# Side-chain replacements in a minibinder against a germin-like protein

The target is a germin-like protein with the sequence: MNLPGLNTLGISLARIDFAPNGGLNPPHTHPRGTEFLVVLEGTLAVGFVTSNNDNKLFAKILYPGDVFVFPQGLIHFQINIGHQSAAALAGLSSQNPGVITIAKAIFGAKPPISDQVLAKAFQLDKSIVDQLQAKFLMNSN

The starting minibinder has the sequence: DKEEEEYVIYAKQLFQFYKAFGENNPKYRKILIKAAKLLLKRVKNRKFSEEVIRIYERLLKKMQ

Structure prediction before any mutation:
């Protein structure tokens, strides 16, 4: 959202809606912002993963009025585990926090990352990597 | 105790969002009021101190 006069405040605010029965904000990061999230409606399962050495998952189920903070740069996600739509208010510590959706970046990069590199990195057969790349490159257009 | 301190921080954060977005935009104001009401309900249900409850009550008075 781009509002006049807010460019000098260094923060941004958005409402996020999640479809019933598994509406997903997939694993992603905000390179330039920490995210404050409060659930407005429904039930969200959320979490973030710490950096190397630990790769620890901090996860929680949130109900309306629950708050969760996603530290800048860390991979995180939210999913609606309820049968009704969910909604959250998200505030970020930057007017331009950025977003990197992990699966789209890895499998949907243009030009593509070598399937040999990804197969080695993920310990997968190259044929599985090729299938993933085909899905994400097709959908990224 | 730690959880109580977190909810004090959250109230300050909601007020910051209100000053930045809510004062001049009814859509953001409405969403922020909803968030503050939900947090007040959570604070009461968790039986946090009267000081924390009053912080959220004053926050809502300023927003409404």
């Amino acid at each position: 959202m781009n509002l006049p006069g807010l460019n000098t405040l260094g923060i941004s605010l958005a409402r996020i809606d999640f479809a019933p029965n598994g509406g997903l904000n997939p694993p992603h990061t905000h390179p330039r912002g920490t995210e404050f999230l409060v659930v407005l409606e429904g039930t969200l399962a959320v979490g973030f993963v710490t950096s190397n050495n630990d790769n620890k998952l901090f996860a929680k189920i949130l109900y309306p009025g629950d708050v969760f903070v996603f530290p800048q740069g860390l991979i995180h996600f939210q999913i609606n585990i309820g049968h009704q739509s969910a909604a959250a208010l998200a505030g970020l510590s930057s007017q331009n926090p950025g977003v990197i959706t992990i699966a789209k970046a890895i499998f949907g990069a243009k030009p593509p990352i070598s399937d040999q590199v990804l197969a080695k990195a993920f310990q997968l057969d190259k044929s599985i990597v090729d299938q993933l790349q085909a899905k994400f490159l097709m959908n990224s257009n | 105790d730690k959880e109580e301190e977190e909810y004090v921080i959250y109230a300050k954060q909601l007020f910051q969002f209100y000053k930045a977005f809510g004062e001049n935009n009814p859509k953001y104001r409405k969403i922020l009021i909803k968030a503050a009401k939900l947090l007040l309900k959570r604070v009461k249900n968790r039986k946090f101190s009267e000081e924390v409850i009053r912080i959220y009550e004053r926050l809502l008075k300023k927003m409404q």

All structures and outcomes described here are computed predictions, and none has been measured in the laboratory.

## The connecting loop and helix 1

Taken on its own, N25D appears to be neutral for predicted binding. Binder N25 lies in the loop between the first two helices and only grazes target L3, while the aspartate makes no lasting contact. The position probably contributes too little for a new charge to matter, and the starting sequence remains the baseline, the best design so far.

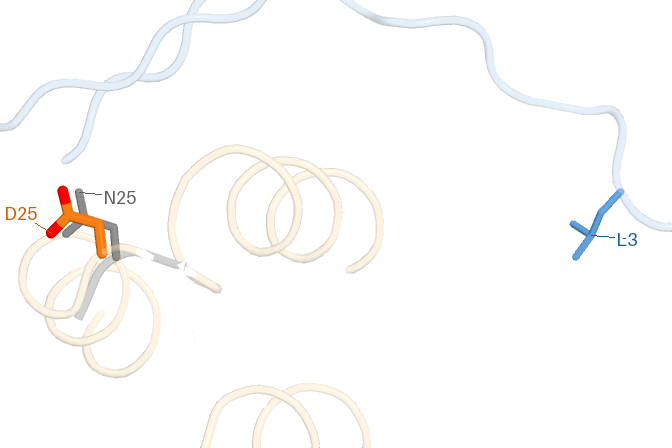
N25D beside target L3, with the old side chain in gray, the new one in orange and the target in blue. Only one of the repeated predictions is pictured each time, with dashes for its possible hydrogen bonds; a bond that most other predictions lack is treated as absent in the text.

The design carrying Y10F is predicted to underperform the baseline. In helix 1, binder Y10 rests against target F36 and V67, and phenylalanine, which lacks the hydroxyl, reaches target V38 as well. Binder Y7 and R42 also gain packing, but in helix 2, K34, L38 and L39 lose contact with target L40, P64 and V67, respectively. These losses may outweigh the gains, and the replacement is not kept.

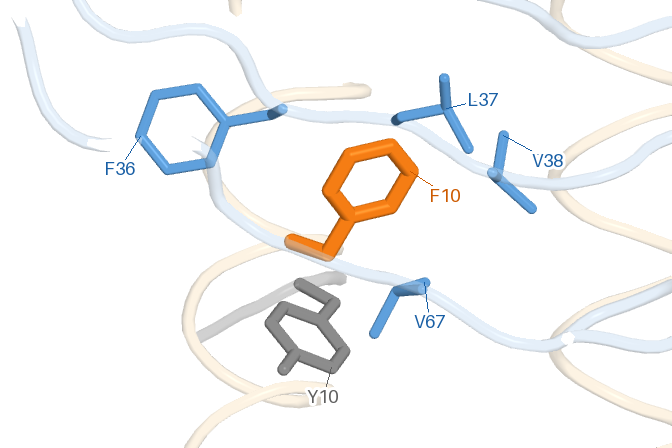
Y10F with target F36, L37, V38 and V67.

With Y10N, the binder is expected to bind the target far less avidly. The ring that covers target F36 and V67 gives way to a short polar amide, and the binder can no longer be placed reliably on the target. This hydrophobic patch seems to need a large nonpolar partner, and the baseline stands.

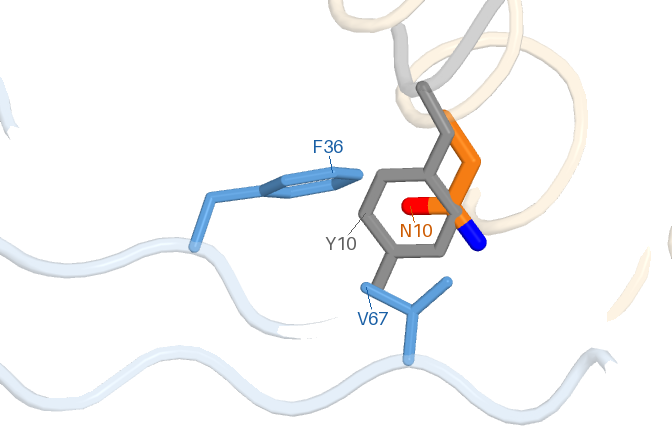
Y10N with target F36 and V67.

## The face of helix 2

Predicted binding deteriorates sharply after A35L/R46P, and the pair is discarded. Binder A35 lightly touches target V38, L40 and L89, whereas binder R46 has no stable contact. Leucine may be too bulky for the space over the target strands, and proline may disturb the helix. With no dependable model of the complex and no separate test of either replacement, the cause stays open.

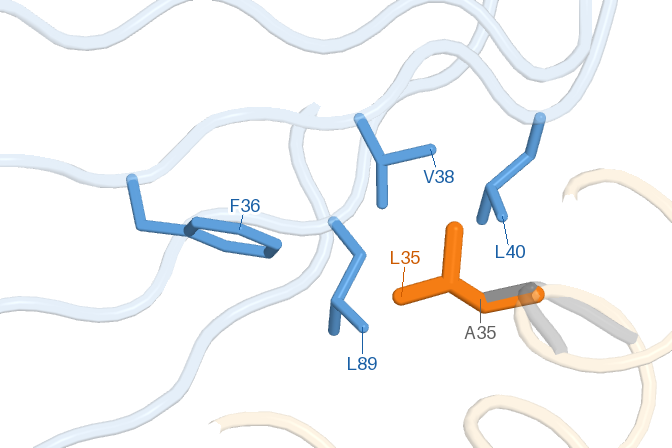
A35L, superimposed on the earlier design's pose, with target F36, V38, L40 and L89.

The next design models E4D/Y28N, which appears to impair binding severely and is not retained. Binder E4 makes no persistent contact, but Y28 lies against target L3 and L13 and hydrogen-bonds to the L13 backbone. The variant has no well-defined placement. Loss of the tyrosine's reach and packing surface is the likelier explanation, although the two replacements are not separated.

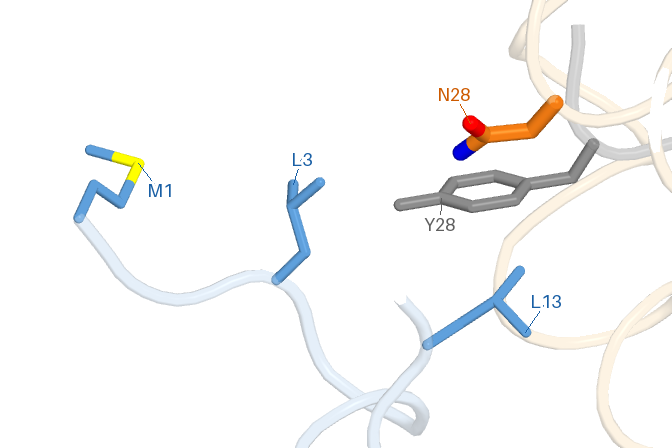
Y28N with target M1, L3 and L13.

If Y28W/R42Y is engineered into the binder, the target is predicted to find it a far looser partner. In the baseline, binder R42 forms a salt bridge with target D66 and a hydrogen bond to the backbone of target P64. Tyrosine cannot supply that charge, and tryptophan at binder position 28 trades the hydroxyl for a larger ring system. Either could explain why no reliable binding arrangement emerges, and neither is kept.

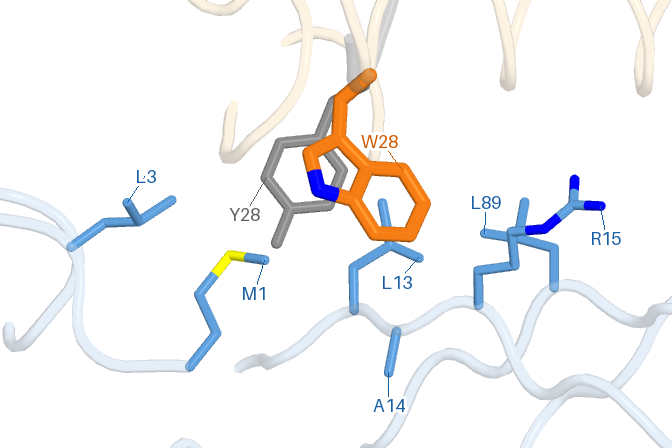
Y28W, superimposed on the earlier design's pose, with target residues including L3, L13, R15 and L89.

By itself, R42K appears to favor binding in the prediction. Lysine preserves the salt bridge with target D66 while giving up the hydrogen bond to the backbone of target P64. The charge pairing therefore seems to matter more than that bond, though the contacts do not show why lysine does better. R42K enters the baseline.

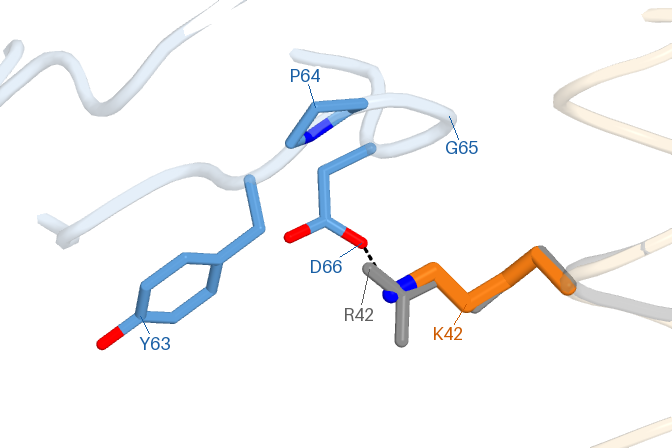
R42K with target Y63, P64, G65 and D66.

Assessed against this new baseline, the L39R design is predicted to perform worse. Binder L39 packs against target G65 and V67, whereas arginine retains only V67 and the binder adopts a different pose. A long, charged side chain probably suits this nonpolar spot poorly, and the leucine stays.

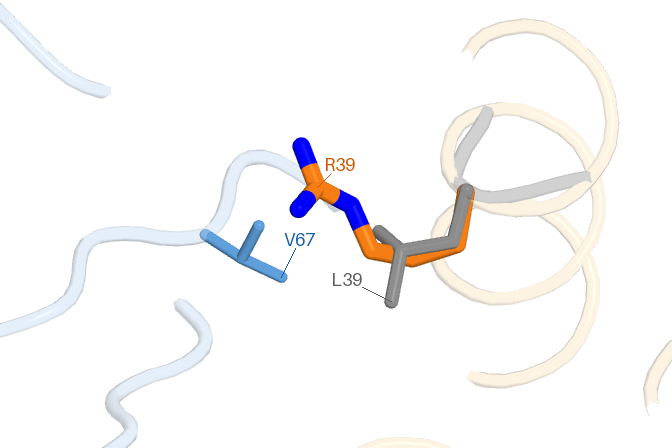
L39R with target V67, the old binder superimposed on the new pose.

## The aromatic side chains

With Y10F added to the K42 baseline, the modeled binder may well bind less avidly. Phenylalanine keeps the tyrosine's contacts with target F36 and V67 and extends to target L37 and V38, and binder Y7 and L39 gain packing too. However, binder F17 loses target F36, and binder Y28 and L32 both lose target L13. A local gain again seems to come at a cost elsewhere, and the design is set aside.

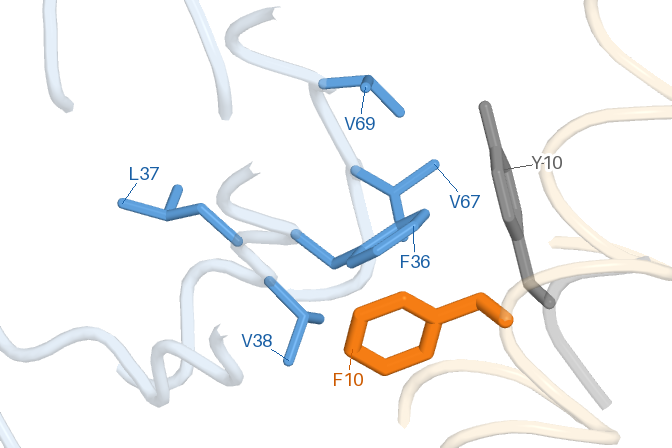
Y10F with target F36, L37, V38, V67 and V69.

Computed binding deteriorates after Y28Q. The baseline tyrosine packs against target L13, which glutamine only brushes, so a flexible polar chain appears to be a poor substitute for the ring. This single replacement supports the suspicion that losing binder Y28 contributes to the earlier paired results. The tyrosine is retained.

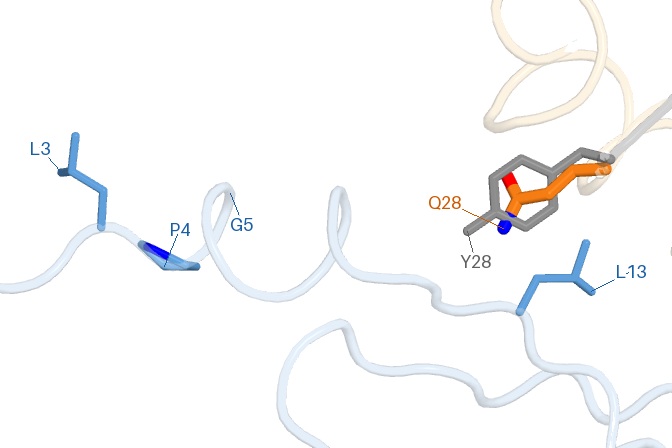
Y28Q with target L3, P4, G5 and L13.

What is modeled next is F17Q/F21V, and it appears to impair binding. In helix 1, binder F17 covers target I11, L13, F36 and G91, while binder F21 covers target I11, S12 and L13. Glutamine loses G91 but adds a hydrogen bond to the S12 backbone, and the short valine has no sustained contact. The new bond apparently cannot make up for the removal of both rings, and the baseline is unchanged.

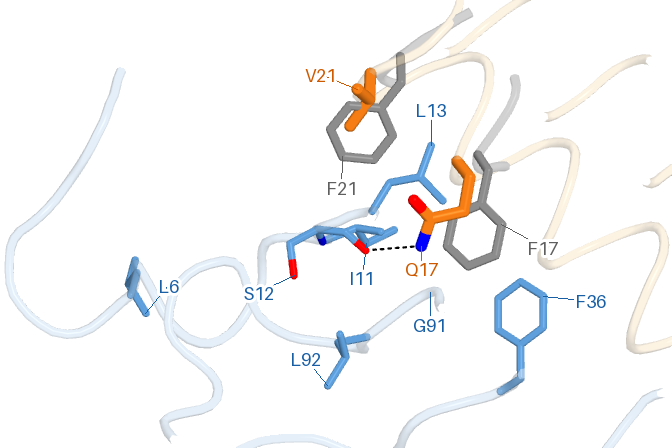
F17Q/F21V with target residues including I11, S12, L13, F36 and G91.

If F21L/L39I is introduced, the target is expected to find the binder a tighter partner. Leucine at binder position 21 maintains the phenylalanine's contacts with target I11, S12 and L13, so an aromatic ring seems unnecessary there. Isoleucine at position 39 keeps target G65 and V67 and adds target V38.

Along helix 2, binder I31 gains target L40 and binder A35 gains target V38, although binder L38 loses target P64 and binder K34 approaches the like charge of target R15. Closer packing of this helix against the strands may explain the benefit, but neither replacement can be credited alone. Both join R42K in the baseline.

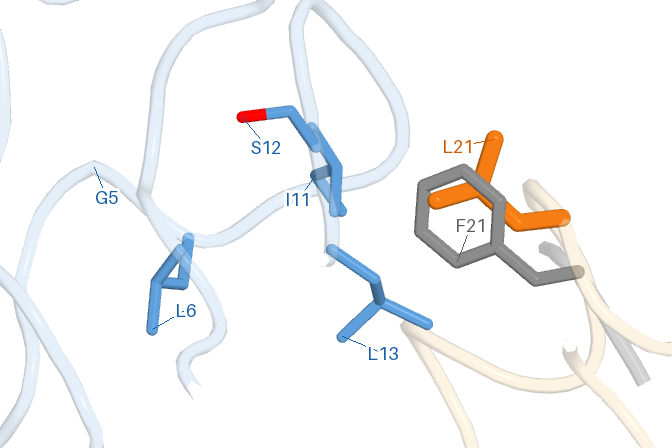
F21L with target G5, L6, I11, S12 and L13.

Taken on its own in this baseline, Y10F appears to favor predicted binding. Phenylalanine again adds target V38 to F36 and V67, and this time the binder shifts on the target. Early in helix 1, binder E3 forms a salt bridge with target K60, E6 packs against target V69, and Y7 hydrogen-bonds to the backbone of target V67. In exchange, binder L14 and F17 lose target F36, and binder A20 loses target I11.

The only sequence difference from the previous Y10F design is F21L/L39I. That pair plausibly lets the binder settle where phenylalanine is an advantage, which illustrates how the effect of a replacement can depend on the rest of the interface. Y10F is carried forward.

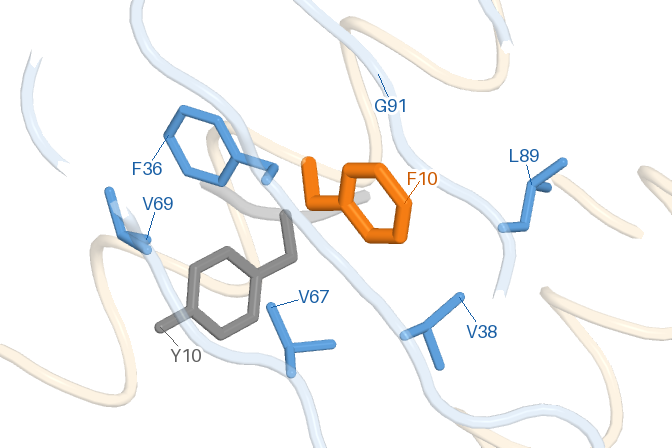
Y10F with target F36, V38, V67, V69, L89 and G91.

The design with F17Q alone is predicted to fall far below the baseline and is not kept. Binder F17 now spans target I11, S12, L13 and G91, while glutamine packs only against L13 and hydrogen-bonds to the S12 backbone. Binder F10 picks up target L37, but neither new interaction seems to replace the ring's broad hydrophobic coverage.

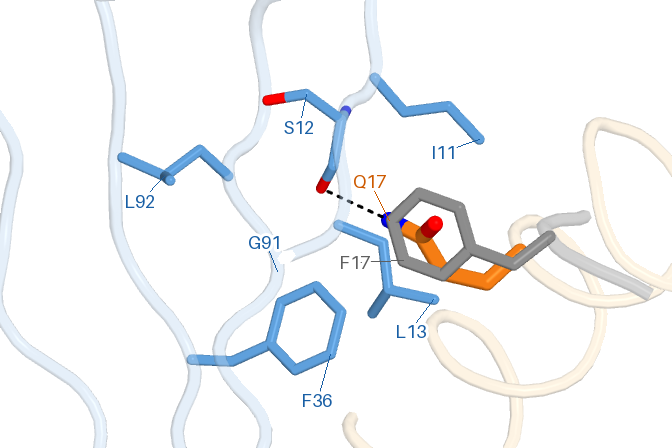
F17Q with target I11, S12, L13, F36, G91 and L92.

## The loop after helix 2

With K47G, the binder is expected to bind the target much as before. Neither lysine nor glycine at this loop position makes lasting contact with the target, which probably explains why the lost charge and added flexibility have little effect. The baseline keeps K47.

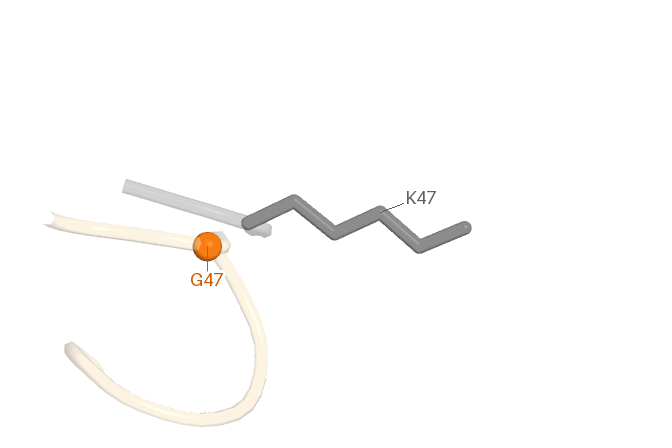
K47G, with no target residue near enough to be drawn.

## The surface around target L89 and G91

Predicted binding deteriorates after F17Q/I31D. Glutamine packs against target I11 and L13 and bonds to the S12 backbone, but lacks the ring's contact with target G91. Binder I31 lies against target R15, L40 and L89, and aspartate turns the R15 contact into a salt bridge while keeping the others. Elsewhere, binder F10, A20 and L21 gain contacts as E6, Y7 and I9 lose some.

The decline is smaller than with F17Q alone, so I31D may partly compensate, perhaps through the salt bridge. Its effect alongside F17 is untested, and the pair is not adopted.

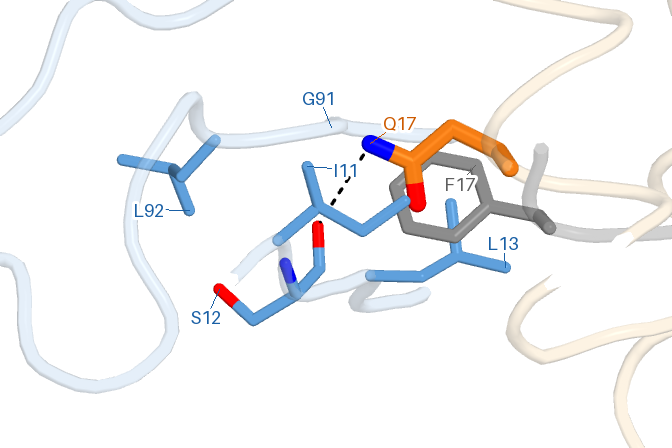
F17Q with target I11, S12, L13, G91 and L92.

Modeled in this case is Q13I, which appears to weaken binding. Both glutamine and isoleucine at this helix 1 position pack against target F36, and binder F17 even gains target L6, so the contacts do not explain the result. Greater hydrophobicity beside an aromatic residue is evidently no guarantee of improvement, and binder Q13 stays.

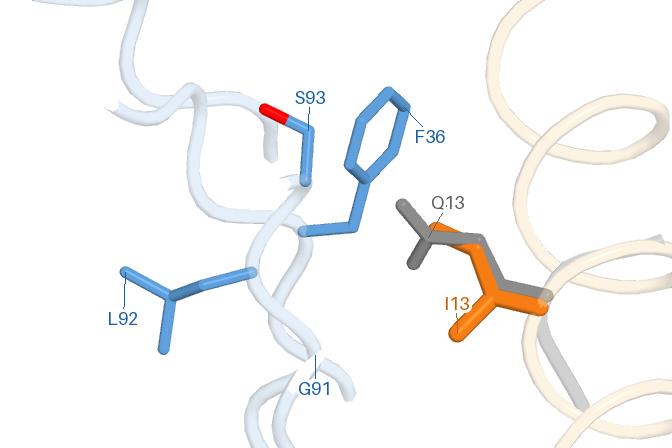
Q13I with target F36, G91, L92 and S93.

If Q13E/L32M is built into the binder, the target is predicted to find it a much looser partner. Glutamate still rests against target F36. Binder L32 grazes target L13 and L89, and methionine grazes only L13. Binder F10 gains target L37, but Y7 loses its bond to the target V67 backbone, F17 loses target S12, and K34 moves near the like charge of target R15. A carboxylate against a nonpolar ring may be costly, although a contribution from the methionine cannot be excluded. Neither replacement is kept.

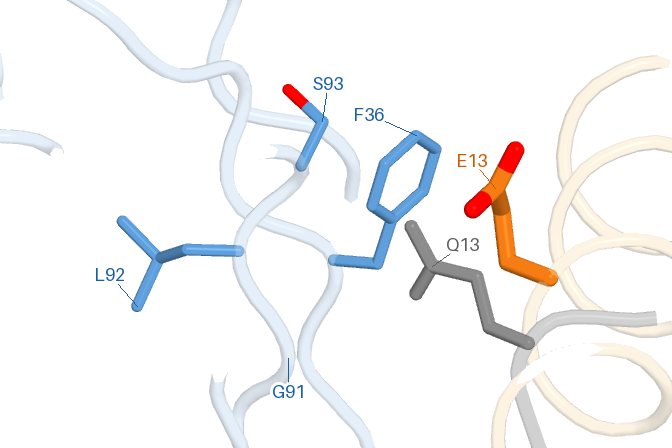
Q13E with target F36, G91, L92 and S93.

## The interface as a whole

The best design carries Y10F/F21L/L39I/R42K. Its interface is modeled with confidence, and it is predicted to bind far better than the starting minibinder.

Its sequence is: DKEEEEYVIFAKQLFQFYKALGENNPKYRKILIKAAKLILKKVKNRKFSEEVIRIYERLLKKMQ

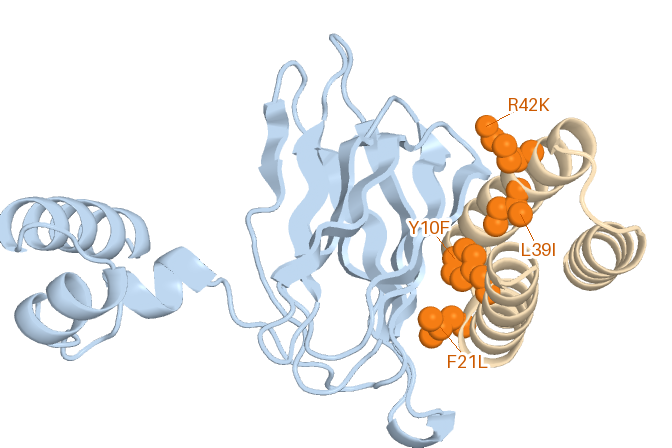
The final complex, with the target in pale blue, the binder in pale orange and the side chains that differ from the start as orange spheres.

The predictions favor a binder that lays two helices across the target's largely hydrophobic strands. On helix 1, they favor an aromatic ring at position 10 over target F36, V38 and V67, and another at position 17 over target I11, L13 and G91. Phenylalanine surpasses tyrosine at position 10 only in the design that also carries F21L/L39I. Glutamine is preferred at binder position 13 beside target F36, and leucine suffices at position 21, where it ends up against target L6.

On helix 2, the favored residues are tyrosine at position 28 near target L3 and a branched nonpolar side chain at position 39 against target V38, G65 and V67, with binder I31 and L38 covering target L40. Complementary charges flank this packing, pairing binder K42 with target D66 and binder E3 with target K60. Loop positions 25 and 47 make little difference in the replacements tried.

The predictions disfavor polar amides in place of the rings at binder positions 10, 17 and 28, even where a hydrogen bond is gained, as well as arginine at 39 and isoleucine at 13. Extra bulk at 28 or 35, loss of the charge at 42, valine at 21, glutamate at 13 and proline at 46 also call for caution, though each is seen only as part of a pair.